The target was HxsD, a His-Xaa-Ser system protein from Serratia marcescens, or possibly one domain of it.

Target sequence: MWQKKILKERCSEWVIRSSLYWITAYTRWKLDEDELNWVITFDVFTEESQFEFERLLNDYKIRESLQRQTGQVRASIIDNVLNSIDKRLAE

The starting design was a 90-residue minibinder: SAESLKEAAKDFEKNFEQNLKKRDKILKQAQKAYEENVKEAGSGDSPPMKETKQLIDATEAELKFLQKLLKAIMKIYKEEIEEEEEKEAQ

Here is the predicted structure of the unmutated complex.
């Protein structure tokens, strides 16, 4: 049995759960939390599983950051286009 | 008025270009992070990493589309401004 704590500030719940999904193939796990951390308990946590989990965390952070930030920019572009159209129709 | 249309086009282009720059920066940061993760993993062959690469590639394709969209909208503005200028000259 092995326990790992990850600051909530560093990883969202979505990143943690998405990563843990793949870890199911290696070991049983349990996800808990305290005030500041995600608290993950693994039945078996080998060096291979540890390396794989860290890689998955990094990968899902890339996806989350890319989707979130591009979504914000996309919304701004859409607003810009719609405001341009509304301004022209009002004249 | 033609002057009103010119001002709107200028504001639109400026705002659109600022958003394109933000999106390009986001894309480049994601590409760099992905390349670093691939280097540490030794390959990008795992299914989750392949999916992330596909998302990055789709993001790049969307940026290219948005650049073409800007050009198309600015062409429409140009034509409308020219029409309004002709009306004002008569």
């Amino acid at each position: 049995m092995w326990q790992k704590k990850i600051l909530k500030e560093r990883c969202s719940e979505w990143v943690i759960r998405s990563s843990l999904y793949w870890i199911t193939a290696y070991t049983r796990w349990k996800l808990d939390e305290d005030e500041l951390n995600w608290v993950i308990t693994f039945d078996v946590f080998t060096e291979e599983s540890q390396f794989e989990f860290e890689r998955l965390l990094n990968d899902y952070k890339i996806r989350e950051s890319l989707q979130r930030q591009t979504g914000q920019v996309r919304a701004s572009i859409i607003d810009n286009v719609l405001n341009s159209i509304d301004k022209r129709l009002a004249e | 008025s033609a002057e009103s249309l010119k001002e709107a086009a200028k504001d639109f282009e400026k705002n659109f270009e600022q958003n394109l720059k933000k999106r390009d920066k986001i894309l480049k940061q994601a590409q760099k992070a992905y390349e670093e993760n691939v280097k540490e993993a030794g390959s990008g062959d795992s299914p989750p990493m392949k999916e992330t690469k596909q998302l990055i590639d789709a993001t790049e394709a969307e940026l290219k589309f948005l650049q073409k969209l800007l050009k198309a909208i600015m062409k429409i503005y140009k034509e409308e401004i020219e029409e309004e200028e002709e009306k004002e000259a008569q």

The site was helical, comprising target Trp22 and a stretch from Glu52 to Arg88, and the binder met it with two helices. Every structure and binding effect described here was a computational prediction rather than a measurement. Each mutant was built on the running best and compared with it, and all swaps were in the binder.

The first mutant paired p.Phe12Tyr with p.Glu62Asp, which the way I see it was a large predicted loss for binding. Phe12 had rested against target Asn80, Val81 and Ser84, while Glu62 had formed a salt bridge with target Arg74. The mutant had no reliable placement on the target, and the added hydroxyl and shortened acid could not be judged separately.

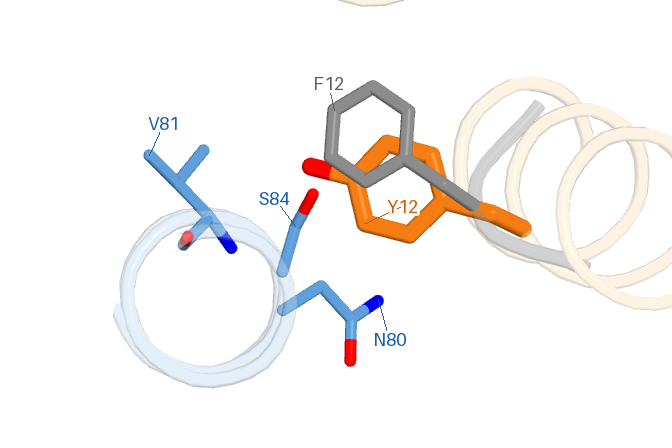
The p.Phe12Tyr swap beside target Asn80, Val81 and Ser84, with the old side chain gray, the new one orange and target residues blue. Only one of the repeated predictions is pictured each time, with dashes for its possible hydrogen bonds; the text follows the consensus of the predictions, so the two can differ.

Given p.Thr52Phe, the binder was expected to bind much worse. Thr52, on the second helix, had hydrogen-bonded to target Asp59 and Arg63 and fitted against both and Ile62. Phenylalanine cannot make those side-chain bonds and was probably too bulky, though the model settled on no trustworthy arrangement.

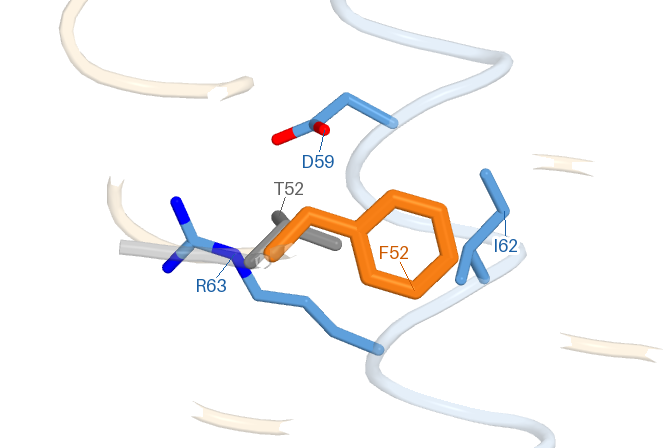
The p.Thr52Phe mutant laid onto the earlier design's pose, with target Asp59, Ile62 and Arg63.

The predicted outcome of p.Asn19Tyr was a large loss of binding. Asn19 had lain against target Val73 and Ile77 from the first helix. Those hydrophobic neighbors might seem to suit a ring, but no convincing complex emerged, so I suspect there was too little room.

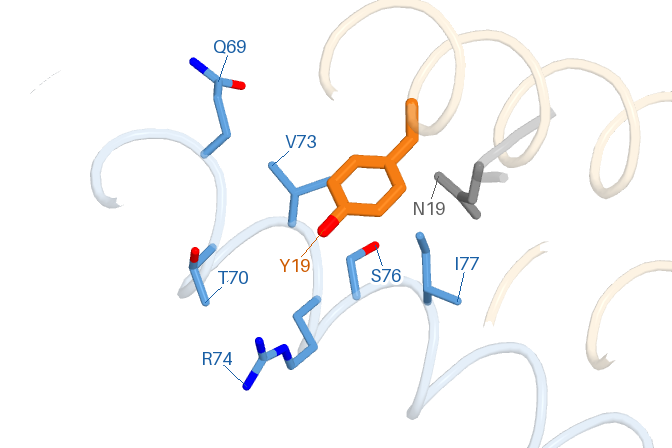
The p.Asn19Tyr swap among target residues including Val73 and Ile77.

Combining p.Asn15Thr with p.Glu35Lys was, as I read the prediction, a gain for binding. Asn15 had only grazed target Asn80, whereas the branched threonine packed against it. Position 35 had no steady target contact with either side chain. The new packing was a plausible cause, but neither swap was tested alone. Both were carried into the new running best.

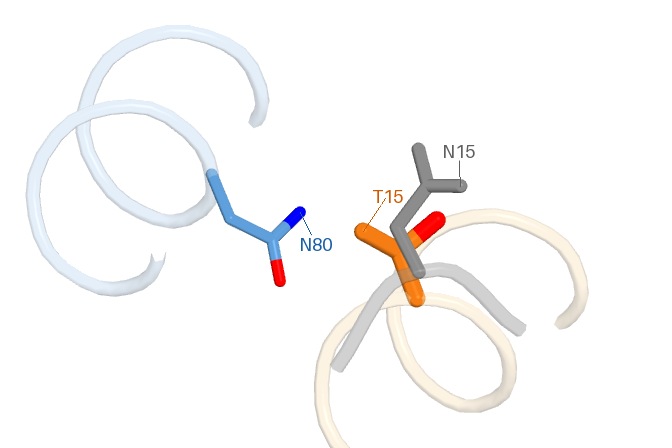
The p.Asn15Thr swap next to target Asn80.

With p.Ile26Arg, the binder was predicted to bind far worse. Ile26, midway along the first helix, had leaned on target Gln69. The arginine mutant could not be placed with confidence, perhaps because a long, charged side chain fitted poorly where a compact hydrophobic one had been.

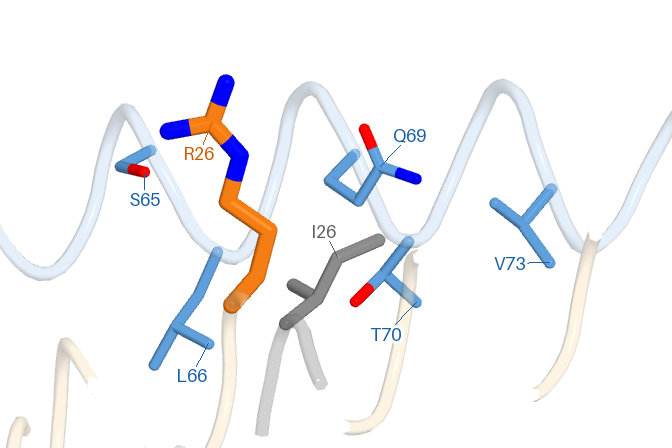
The p.Ile26Arg swap near target Leu66, Gln69, Thr70 and Val73.

The computed outcome of p.Pro48Asp was a steep loss of binding. Pro48, near the start of the second helix, had nestled against target Trp22, Leu56 and Tyr60. Aspartate kept the backbone hydrogen bond to target Arg63 and gained a salt bridge with Arg55, but left both aromatic residues and sat near the like-charged Asp59. The bridge apparently could not make up for losing proline's fit.

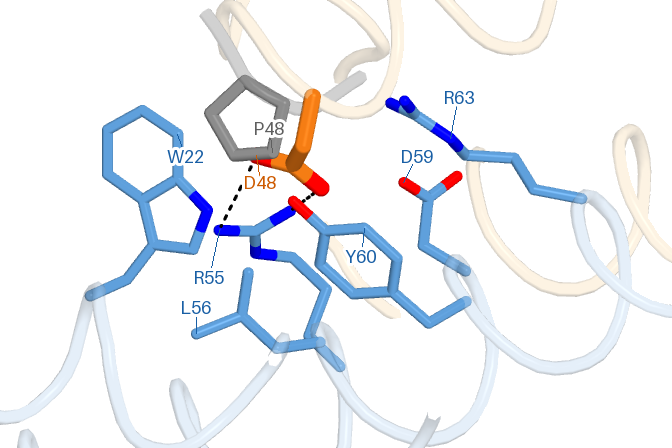
The p.Pro48Asp swap with target Trp22, Arg55, Leu56, Asp59, Tyr60 and Arg63.

Next came p.Glu40Thr with p.Thr52Ser, to my eye a major predicted loss for binding. Position 40 traded a faint touch on target Arg55 for packing against Phe51. Ser52 kept the hydrogen bonds to target Asp59 and Arg63 but lost threonine's packing on them and on Ile62. Together with the phenylalanine result, this suggested that position 52 needed a close fit, although the swap at 40 may have contributed.

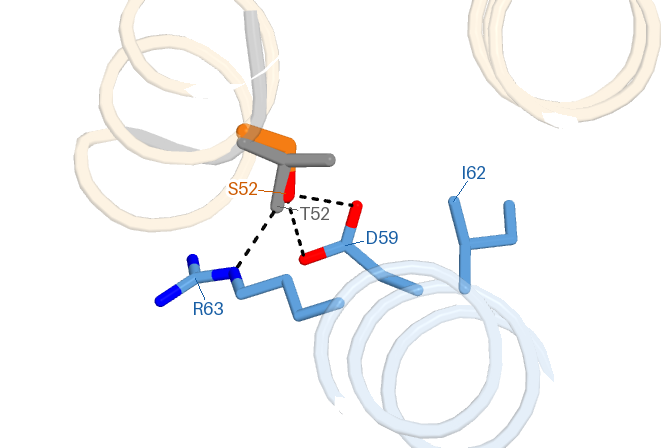
The p.Thr52Ser swap facing target Asp59, Ile62 and Arg63.

Once given p.Phe12Glu, the binder was expected to bind much more weakly. A charged side chain replaced the ring that had covered target Asn80, Val81 and Ser84, and no dependable binding mode remained. That patch probably needed a nonpolar partner.

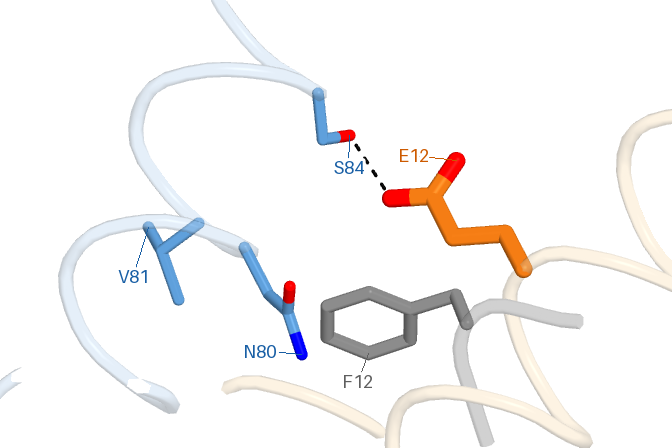
The p.Phe12Glu swap beside target Asn80, Val81 and Ser84.

The outcome of p.Met49Tyr was a predicted gain in binding. In the running best, Met49 had only brushed target Asp59. Tyrosine packed against target Arg55 and Asp59 and hydrogen-bonded to Glu52, while binder Asn37 picked up packing and a hydrogen bond with target Asn58. A broad ring with a polar tip seemed well suited to this charged surface, and the mutant became the running best.

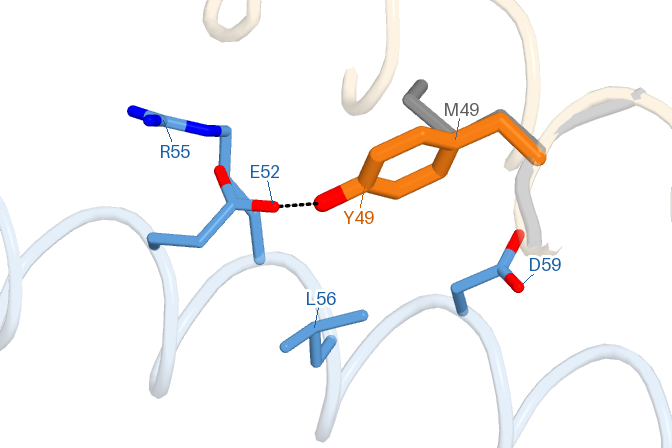
The p.Met49Tyr swap with target Glu52, Arg55, Leu56 and Asp59.

The way I see it, p.Glu7Lys was a non-event for predicted binding. Neither side chain made lasting contact with the target from this spot early in the first helix, which presumably explained why reversing the charge mattered so little. It was not kept.

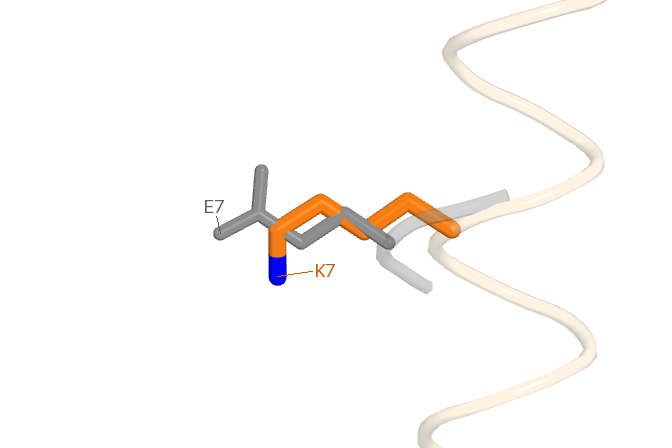
The p.Glu7Lys swap, with no target residue close enough to be drawn.

Carrying p.Pro47Glu, the binder was expected to bind about the same. Glutamate lay against target Trp22 as proline had, so this position seemed more forgiving than neighboring Pro48. The running best was unchanged.

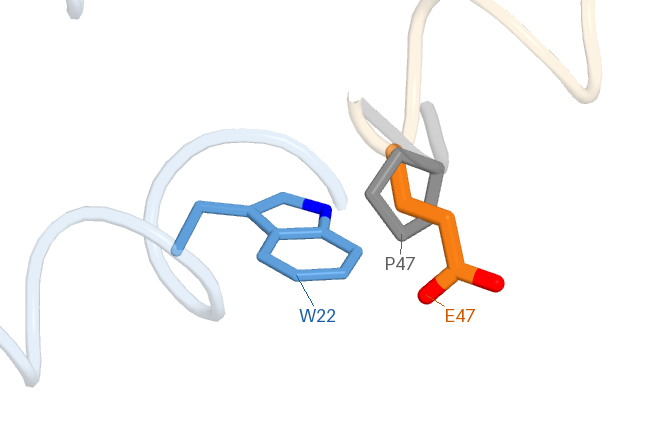
The p.Pro47Glu swap next to target Trp22.

For p.Glu62Lys with p.Leu66Val, the modelled outcome was a large loss of binding. Lys62 gave up the salt bridge to target Arg74 and only skimmed Thr70. The shorter Val66 still reached target Ile77, but binder Thr15 and Phe16 lost contacts with target Asn80. A positive charge near the arginine, reduced hydrophobic bulk, or both could have been responsible.

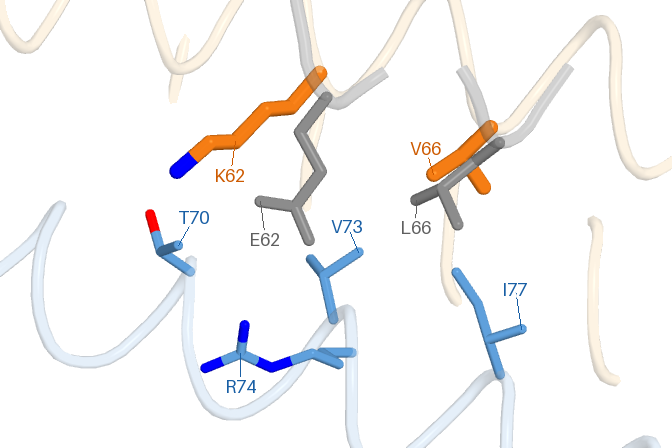
The p.Glu62Lys and p.Leu66Val swaps with target Thr70, Val73, Arg74 and Ile77.

By my reading, p.Ile56Asp was a heavy predicted loss for binding. Ile56 had made only slight contact with target Leu66, and aspartate made none that held, which hardly explained so large an effect. Binder Pro48 also came off target Trp22, so isoleucine may have supported the binder's own shape.

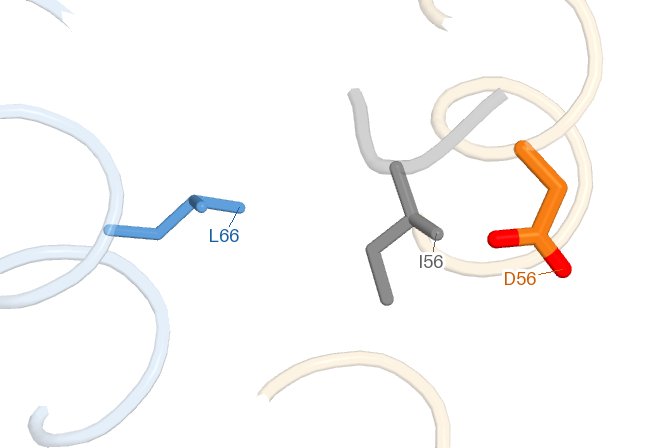
The p.Ile56Asp swap near target Leu66.

Given both p.Thr59Asn and p.Glu62Ser, the binder was predicted to bind essentially no differently. Asn59 packed against target Leu66 as threonine had, while Ser62 lost the salt bridge to target Arg74. The bridge therefore looked dispensable, at least in this pairing, and its loss alone was unlikely to explain the earlier results involving position 62. Neither swap was kept.

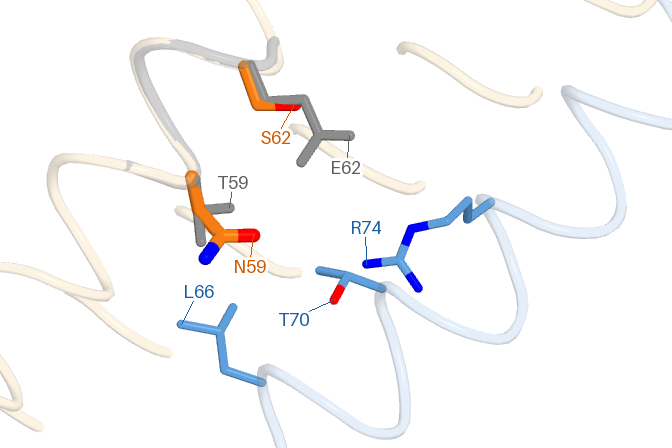
The p.Thr59Asn and p.Glu62Ser swaps with target Leu66, Thr70 and Arg74.

The outcome of p.Lys22Leu was no real change in predicted binding. Leucine settled against target Val73, which lysine had scarcely reached, but the added hydrophobic contact brought no evident benefit. Lys22 stayed.

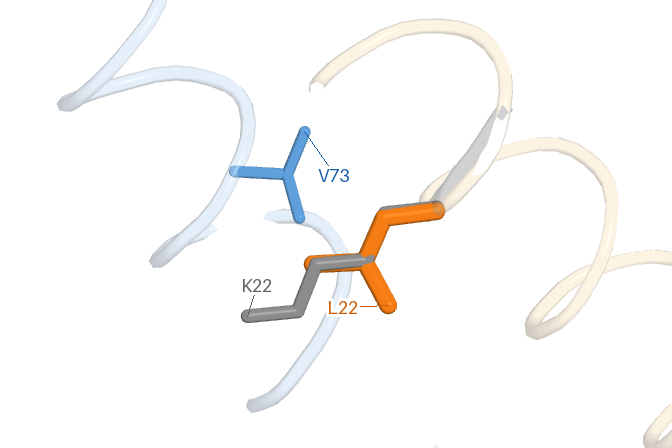
The p.Lys22Leu swap beside target Val73.

As I see it, p.Pro48Leu was a large computed loss for binding. Leucine kept proline's contacts with target Trp22, Leu56, Tyr60 and Arg63 and also reached Asp59. However, binder Pro47 lost target Trp22, and binder Tyr49 lost target Glu52 and Arg55. Since aspartate had also fared badly, proline's compact, rigid ring probably mattered for positioning its neighbors.

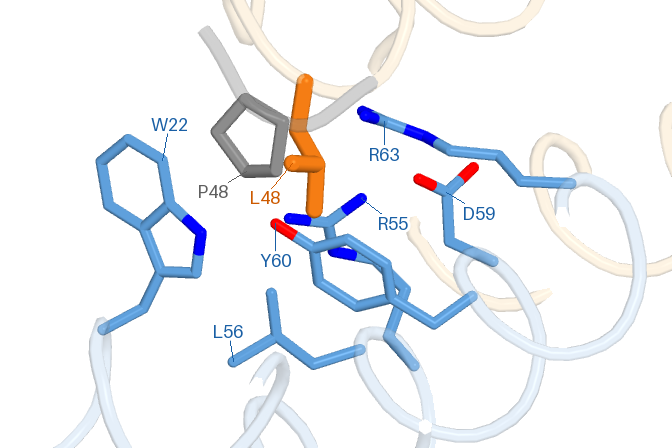
The p.Pro48Leu swap with target Trp22, Arg55, Leu56, Asp59, Tyr60 and Arg63.

With p.Arg23Tyr, the binder was expected to bind better. Arg23 had rested on target Thr70, close to the like-charged Arg74. Tyrosine kept Thr70 and added Val73, and binder Ile26 now reached target Thr70 too. Relief of repulsion and broader packing probably both helped, and this became the running best.

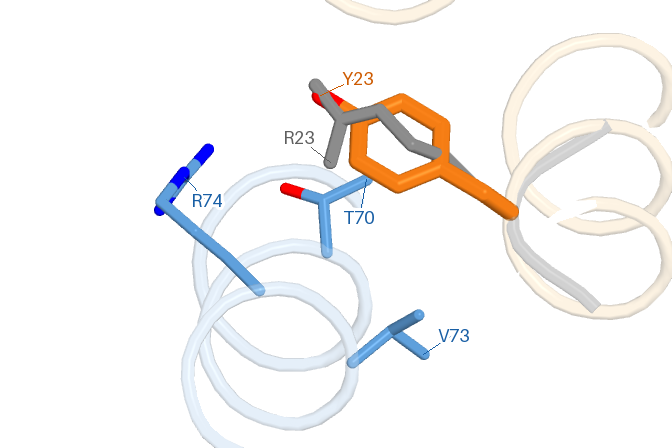
The p.Arg23Tyr swap with target Thr70, Val73 and Arg74.

The predicted outcome of p.Phe12Met was little or no change in binding. Methionine kept the backbone hydrogen bond to target Asn80 and the packing on Ser84, but no longer packed on Asn80 or Val81. Binder Phe16 took up Val81, possibly compensating. Set against glutamate, this suggested that nonpolar character mattered more than the ring itself. Phe12 was retained.

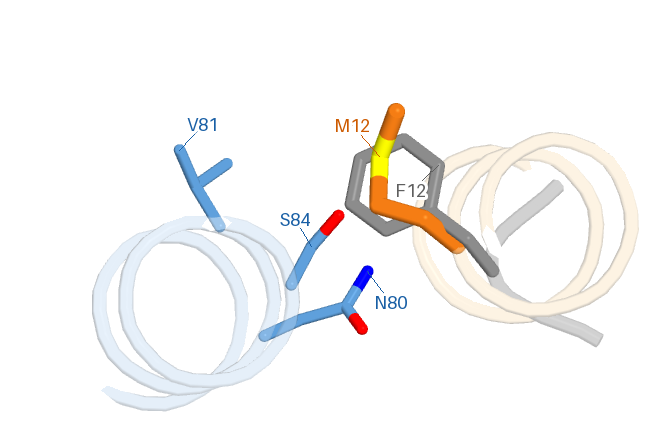
The p.Phe12Met swap beside target Asn80, Val81 and Ser84.

The way I see it, p.Asn37Lys was a predicted loss for binding. Asn37 had packed on target Arg55 and hydrogen-bonded to its backbone and to Asn58. Lysine merely lay against Asn58, so the short amide seemed the better match for those polar groups. The swap was dropped.

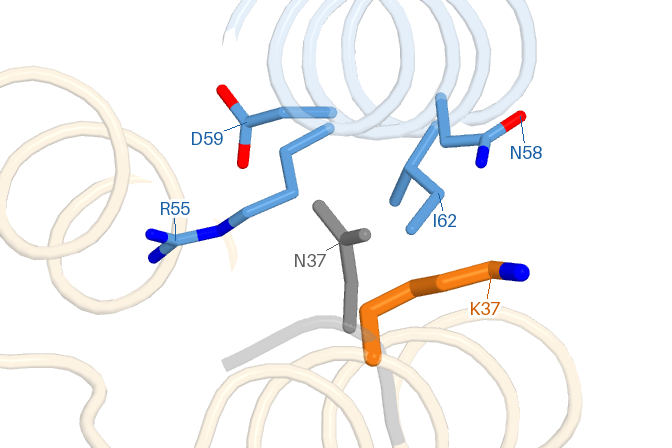
The p.Asn37Lys swap with target Arg55, Asn58, Asp59 and Ile62.

The overall best carried p.Asn15Thr, p.Arg23Tyr, p.Glu35Lys and p.Met49Tyr. It was predicted to bind far better than the starting design, with a confidently modelled interface.

Final sequence: SAESLKEAAKDFEKTFEQNLKKYDKILKQAQKAYKENVKEAGSGDSPPYKETKQLIDATEAELKFLQKLLKAIMKIYKEEIEEEEEKEAQ

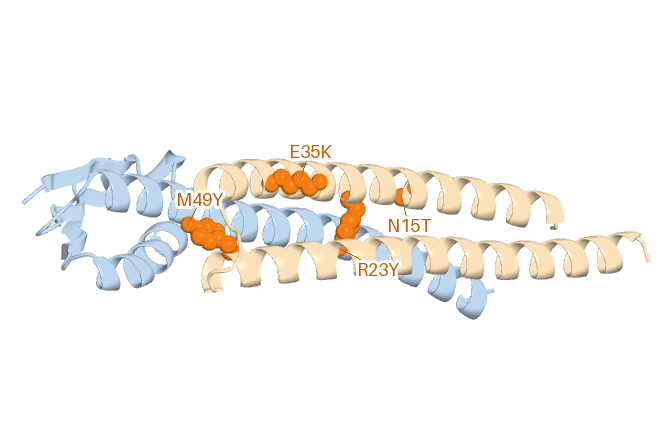
The final complex, with the target pale blue, the binder pale orange and side chains that differ from the start as orange spheres.

Around target Trp22 and Glu52 through Arg63, the predictions favored a precise fit. That meant binder Pro48 against the target's aromatic residues, Tyr49 reaching the charged surface, and the small polar Asn37 and Thr52 supplying hydrogen bonds. Along target Gln69 through Ser84, they favored uncharged packing from the first helix: phenylalanine or methionine at binder position 12, the modestly sized Asn19, Tyr23 and Ile26. Thr15 was favored too, though only tested alongside Lys35.

The predictions argued against glutamate at binder position 12, arginine at 26, lysine at 37, aspartate at 56, large rings at 19 or 52, and either replacement for Pro48. Positive charge near target Arg74 also looked best avoided, while positions 7, 22 and 47 tolerated the swaps tried. Overall, the modelled target favored added contact where it left the surrounding fit intact.